Engineer: The target is a bacterial protein containing a cupin type-2 domain. The site combines residues from its strands and the neighbouring loops, and the starting design is a helical minibinder of 66 residues.

Target sequence: MKIVKIDDKKAVEMSDPLFTGGKVHLQSLVGKDDTDQVGAAMVNFSAGARCKLHTHDYPQVLYVTRGKGVVATEKERHEVTPGTLIFIPAKEPHWHGATGKEAFSHLSVIRPGVMQIVE

Starting binder: SEVERLIATPEGRRAAAESPEAKEEVRRYYIARYGASEEAYDIFANYNFGSQLDLLTFMYNEVILR

Modelled complex:
């Protein structure tokens, strides 16, 4: 059993092609040192930061914890606030992040697999 | 680069995924290309992908096909 206080985890600035528009910090909560069946991280978007449109071959659950953000597919766009849970099906193109004036944080839970940027 | 050659084909990616030397070359390439810290690469690689082969497939799509 692993118990994690999220506020004790180091927020690491990400430098990868998935993110754009501003800084994004991840706090790793459950990773491959624990299991290869589930990944869990807190994702912290600075104002203006977002991920690019992408797909993954696994489902993803997001849970908003702080601030206001956007979750979008090619057909829909939704503003989201703390207490909102988002289910993203496998293979559905989507992006999410902060809007421009406000930071945005969410928990992300996945079954790790194949991810591809499509924009 | 040598990494681009290593990952250019499906067979190359499978072989590179099994090689500790290739794994380190890929790590160095990524860090240099994106200005990543060691810890940022480790999170990126270990959180998003189910295997080293999945990571190399992503890099092929982003590095070779772009």
């Amino acid at each position: 059993m692993k118990i994690v206080k999220i506020d004790d985890k180091k927020a690491v600035e990400m430098s990868d092609p998935l993110f754009t528009g501003g800084k994004v910090h991840l706090q790793s909560l459950v990773g491959k040192d624990d299991t290869d069946q589930v990944g869990a991280a807190m994702v912290n978007f600075s104002a203006g930061a977002r991920c690019k449109l992408h797909t993954h071959d696994y489902p993803q659950v997001l849970y908003v914890t702080r601030g206001k953000g956007v979750v979008a597919t090619e057909k829909e766009r939704h503003e989201v606030t703390p207490g909102t849970l988002i289910f993203i099906p496998a293979k559905e193109p989507h992006w999410h992040g902060a809007t421009g004036k406000e930071a945005f944080s969410h928990l992300s839970v996945i079954r790790p697999g194949v991810m591809q940027i499509v924009e | 680069s040598e990494v681009e050659r290593l990952i250019a084909t499906p067979e190359g990616r499978r072989a590179a995924a099994e090689s500790p030397e290739a794994k380190e070359e890929v790590r160095r390439y990524y860090i240099a290309r994106y200005g990543a810290s060691e810890e940022a690469y480790d999170i990126f690689a270990n959180y998003n992908f189910g295997s080293q082969l999945d990571l190399l497939t992503f890099m092929y799509n982003e590095v070779i096909l772009r």

Analyst: All the structures and outcomes we discuss are computed predictions, and none is a measurement. In the starting model, the binder's helix 4 lays I43 and Y47 against the target's strands. Helix 3 meets the target loop around D16 and P17, while helix 5 follows the target from G113 to I117.

Engineer: The first trial is F to L at position 58. Estimate whether it improves, impairs, or maintains binding.

Analyst: It likely impairs binding severely. In helix 5, F58 rests against target P17, M115 and I117, and with leucine the binder cannot be placed reliably. The ring probably bridges those separate stretches of target better than a smaller side chain can. The start remains the incumbent, our best design so far.

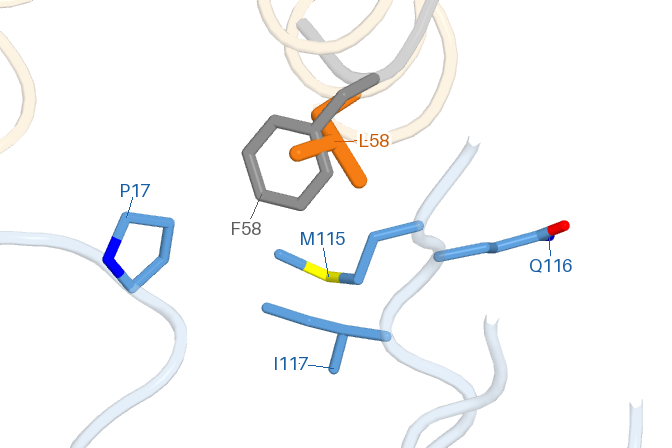
F to L at position 58, overlaid on the earlier pose near target P17, M115 and I117, with the old side chain gray, the new one orange and the target's residues blue. Here and below, any dashes link polar atoms that lie close in one sampled model; the description keeps to bonds found in a majority of the models.

Engineer: Would Y to S at position 47, with E to K at position 62, be considered affinity-maturing?

Analyst: No, predicted affinity erodes sharply, and no dependable binding mode emerges. Binder Y47 covers target G39, A40, A41 and I110 and hydrogen-bonds to S108, while binder E62 touches target I117. Serine would leave that strand surface uncovered, though the charge reversal may also contribute.

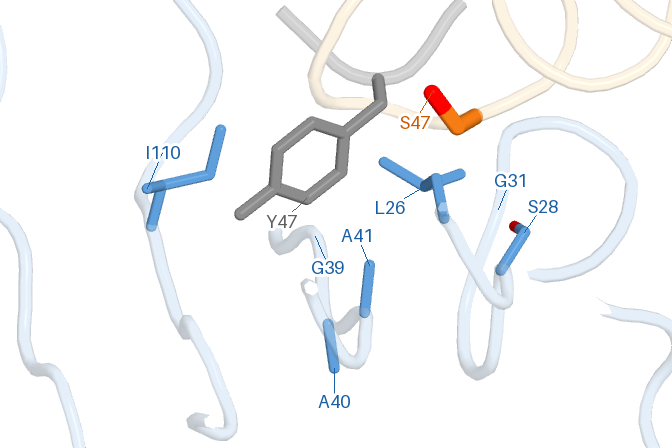
Y to S at position 47, with target G39, A40, A41 and I110.

Engineer: Is F to I at position 44, with R to Y at position 66, neutral for binding?

Analyst: No, it's predicted to be very detrimental. In the incumbent, F44 lies against target D16, and the terminal R66 hydrogen-bonds to the backbone of target E119. The variant's placement is too uncertain to show which substitution matters.

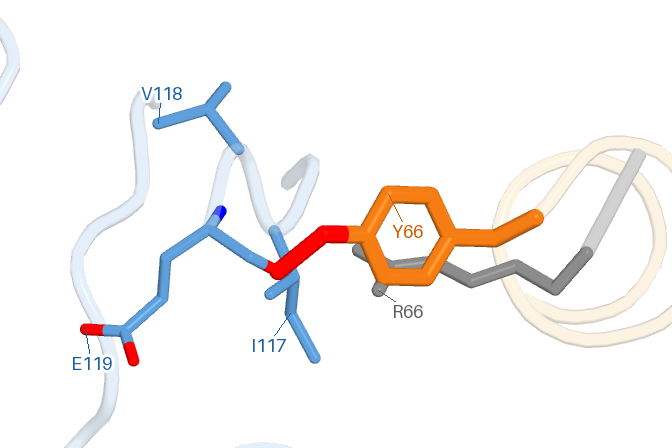
R to Y at position 66, with target I117, V118 and E119.

Engineer: Verdict on A to S at position 36?

Analyst: Beneficial in the prediction, so S36 enters the incumbent. This loop residue only grazes target S15, before and after. A small polar side chain may suit the loop, but the contacts don't explain the gain.

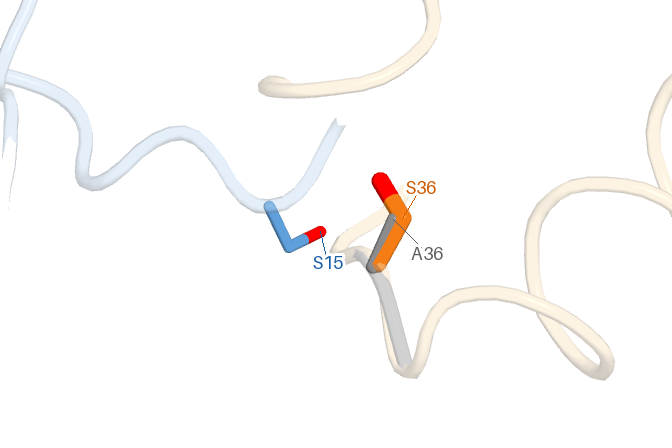
A to S at position 36, beside target S15.

Engineer: Estimate the effect of I to W at position 43 with T to S at position 57.

Analyst: They likely impair binding greatly. Binder I43 fits against target V12, M14 and L26. Tryptophan gives up V12 and reaches target S28 and A41, while binder Y47 loses target A40, A41 and its bond to the S108 backbone. That suggests the bulky ring crowds its neighbour. However, position 57 also loses a faint contact with target Q116, so the cause isn't isolated.

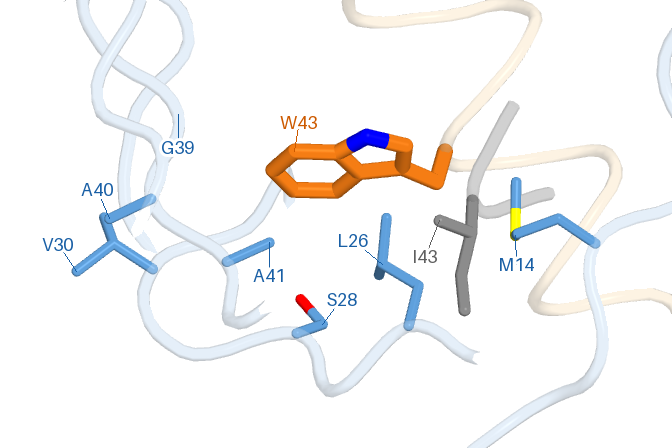
I to W at position 43, with target M14, L26, S28 and A41.

Engineer: Would R to L at position 66 mature affinity?

Analyst: No, modelled affinity falls steeply. R66 bonds to the backbone of target E119, despite lying near the like charge of target K52. With leucine the binder sits differently, and L66 meets target L18 and C51, with a backbone hydrogen bond to Q60. A hydrophobic end may encourage a competing, poorer arrangement.

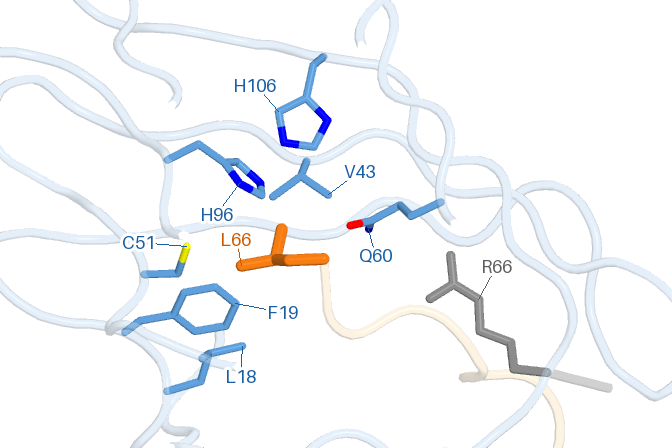
R to L at position 66, with the old binder overlaid on the new pose near target L18, C51 and Q60.

Engineer: Is A to S at position 40, with F to L at position 58, a neutral change?

Analyst: No, it's expected to be detrimental. The new serine keeps alanine's contact with target M14 and adds a hydrogen bond to the backbone of target S15. But L58 retains only target M115, losing P17 and I117. The added polar bonding apparently cannot make up for the ring's reach.

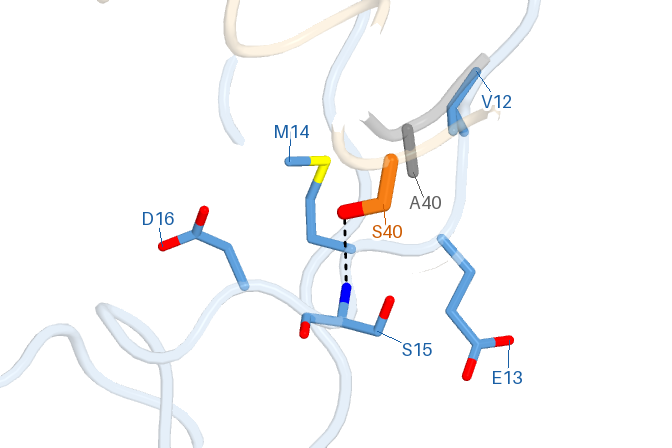
A to S at position 40, with target M14 and S15.

Engineer: Verdict on I to V at position 43?

Analyst: Neutral, as modelled, so the incumbent keeps isoleucine. Valine still reaches target V12, M14 and L26, although binder A40 loses target M14 and binder Y47 loses its bond to the backbone of target S108. This patch seems to accept either compact, branched side chain.

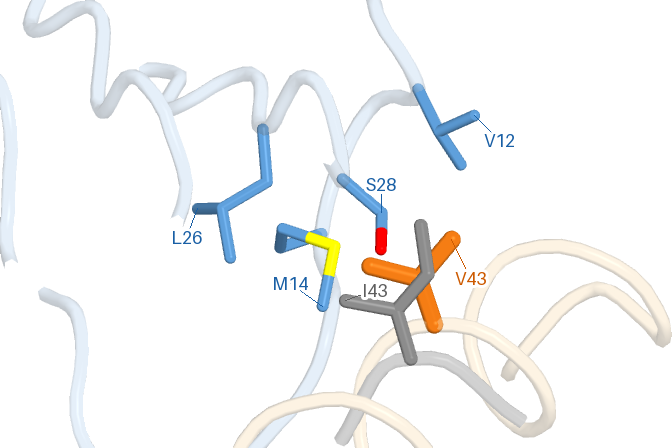
I to V at position 43, with target V12, M14 and L26.

Engineer: Estimate what Y to F at position 47, with N to R at position 61, does to binding.

Analyst: It likely improves, and both substitutions carry forward. F47 still covers target G39, A40, A41 and I110 without tyrosine's hydrogen bonds to S108, suggesting that this largely nonpolar surface mainly needs the ring. In helix 5, R61 touches target Q116, as asparagine does. Neither substitution can take the credit alone.

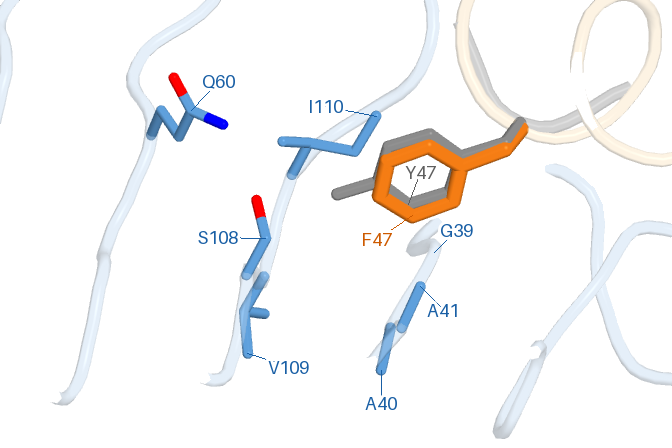
Y to F at position 47, with target G39, A40, A41, S108 and I110.

Engineer: Would S to Y at position 36, with F to L at position 58, count as affinity-maturing?

Analyst: No, computed affinity erodes badly, with no trustworthy placement. Tyrosine adds bulk where serine just brushes target S15, and leucine again removes the ring spanning target P17, M115 and I117. That substitution is damaging alone in the starting design, so tyrosine's share is unclear.

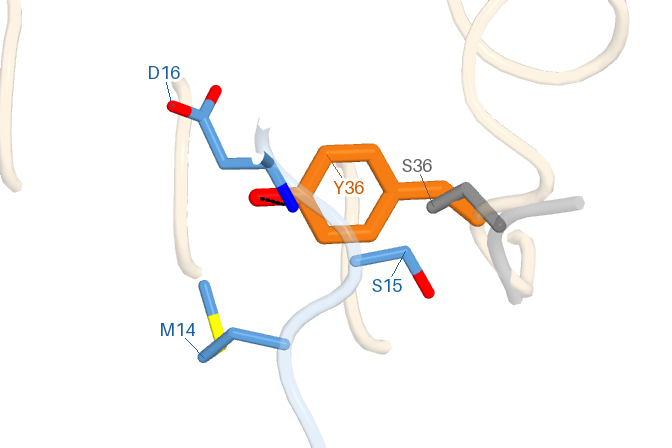
S to Y at position 36, with target M14, S15 and D16.

Engineer: Is Y to F at position 30, with N to F at position 48, neutral?

Analyst: No, it's predicted to be beneficial, and both join the incumbent. In helix 4, position 48 keeps its contact with target M115 and its backbone hydrogen bond to Y58, and now reaches target L18 and F19. In helix 3, F30 touches target P17 as well as D16. Binder F44 also gains target L18. Fuller hydrophobic coverage is a plausible reason, though the substitutions aren't separated.

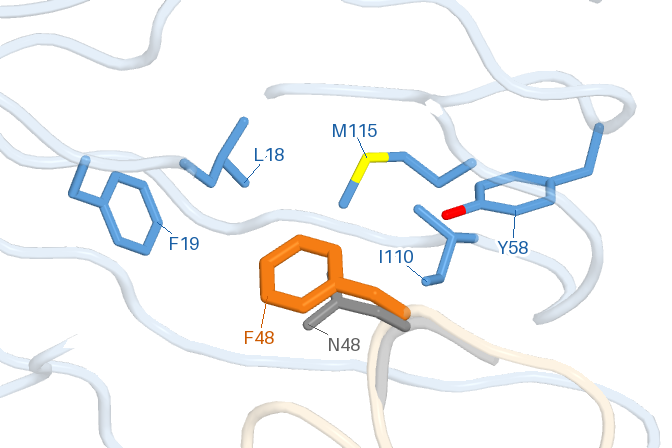
N to F at position 48, with target L18, F19, Y58 and M115.

Engineer: Estimate how binding responds to F to I at position 44 with E to F at position 62.

Analyst: It is likely much impaired. Isoleucine keeps target D16 but trades L18 and M115 for M14. Binder F62 adds target P17 to the existing I117 contact, yet binder F30, Y34 and S36 lose interactions with target S15 or D16. Both variants carrying I44 fare poorly, which hints that the ring matters, but neither isolates it.

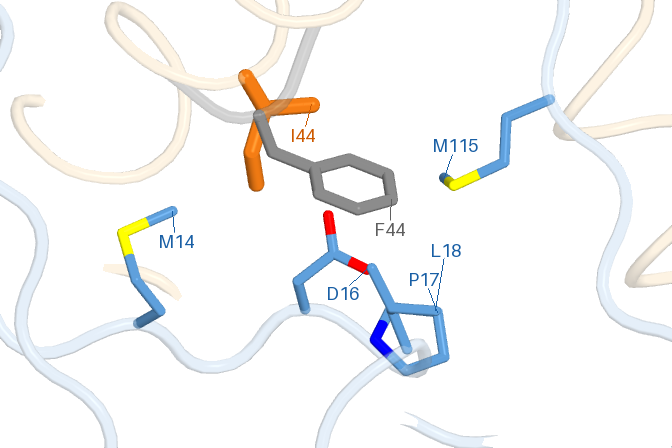
F to I at position 44, with target M14, D16, L18 and M115.

Engineer: Would E to L at position 39, with D to Y at position 54, mature affinity?

Analyst: No, expected affinity drops heavily. Binder E39 touches target V12, and binder D54 touches target G113. Replacing both acids with more hydrophobic residues leaves no convincing docked structure, so the contacts can't tell us why.

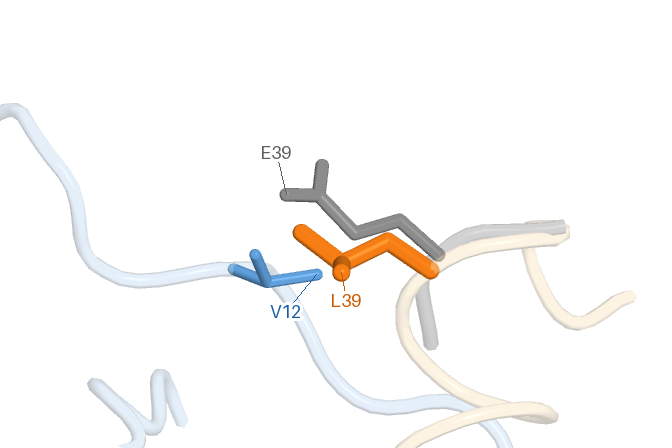
E to L at position 39, overlaid on the earlier pose beside target V12.

Engineer: Is G to Y at position 35, with N to Q at position 46, neutral as far as binding goes?

Analyst: No, it's strongly detrimental in the model. Glycine only skims target S15, whereas tyrosine leans on D16, and glutamine firms up a marginal contact with target K32. But binder F30 loses target D16 and P17, and binder Y34 loses its backbone bond to target S15. The turn after helix 3 may need glycine's flexibility, although Q46 could share the blame.

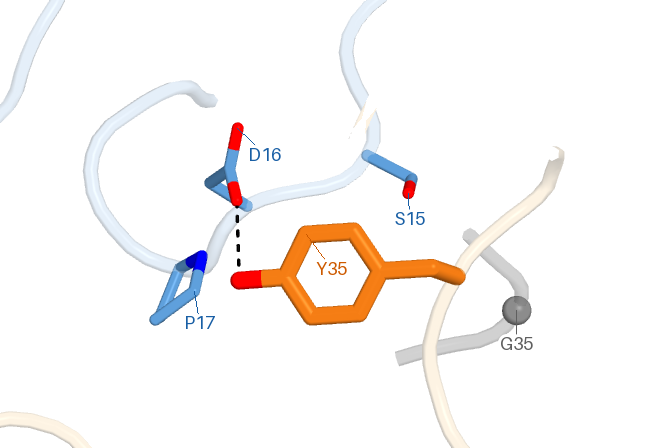
G to Y at position 35, with target S15, D16 and P17.

Engineer: Verdict on A to K at position 40?

Analyst: Detrimental, by a large predicted margin. Alanine tucks against target M14, while lysine meets E13 instead, and binder Y34 and S36 lose interactions with target S15. A long side chain probably prevents a close fit to this loop, even with an opposite charge nearby.

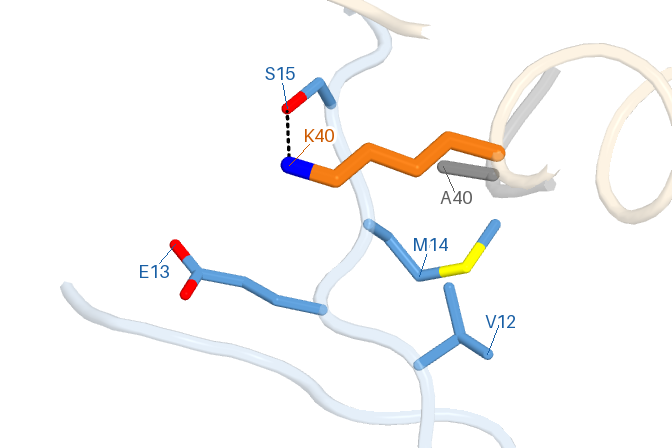
A to K at position 40, with target E13, M14 and S15.

Engineer: Estimate the outcome of S to P at position 37 with F to D at position 49.

Analyst: Binding likely suffers greatly, and the binder's position becomes uncertain. Both are loop residues: S37 hardly reaches target V12, while F49 lies on target M115 and bonds through its backbone to target K32. Aspartate would put a charge against methionine, and proline could strain its loop, so either may be responsible.

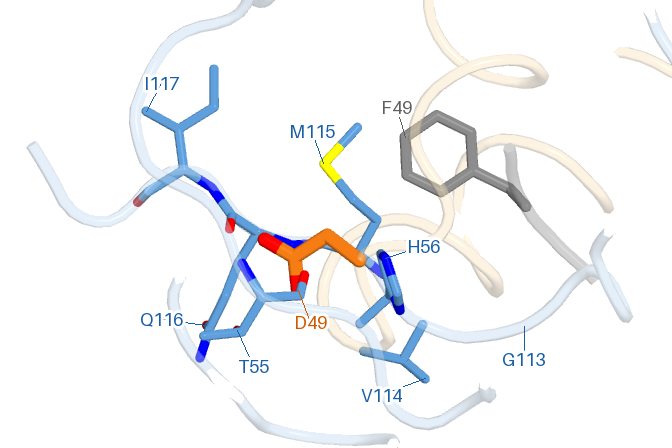
F to D at position 49, overlaid on the earlier pose near target G113, V114 and M115.

Engineer: Which design comes out best overall?

Analyst: The incumbent carrying F30, S36, F47, F48 and R61, which is predicted to bind far better than the start.

Final binder: SEVERLIATPEGRRAAAESPEAKEEVRRYFIARYGSSEEAYDIFANFFFGSQLDLLTFMYREVILR

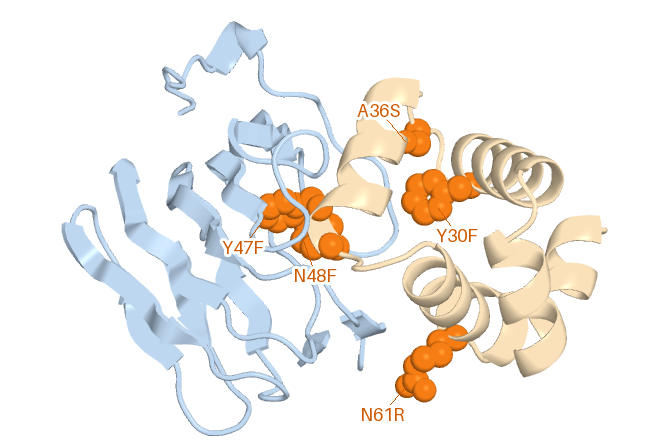
The whole final complex, with the target pale blue, the binder pale orange and the side chains that differ from the start as orange spheres.

Engineer: What does this target want from a binder?

Analyst: The predictions favor a broad aromatic face. Binder F47 covers the target strands around A40 and I110, while binder F44 and F48 share target L18 and M115. Binder F49 also meets target M115, and binder F58 links target P17 to M115 and I117. Position 43 suits a compact isoleucine or valine against target V12, M14 and L26.

Along the target loop from M14 to P17, they favor rings at binder positions 30 and 34 and small residues at 35, 36 and 40. Polar anchoring comes largely from the binder's backbone at positions 34 and 48 to 50, with R61 bonding to target Q116 in the final model.

They disfavor leucine at 58 or 66 and lysine at 40. Less certainly, since the evidence comes from paired substitutions, they argue against bulk at 35 or 43 and against removing the rings at 44, 47 or 49. New contacts seem to help most when the existing fit against the target's strands and loops survives.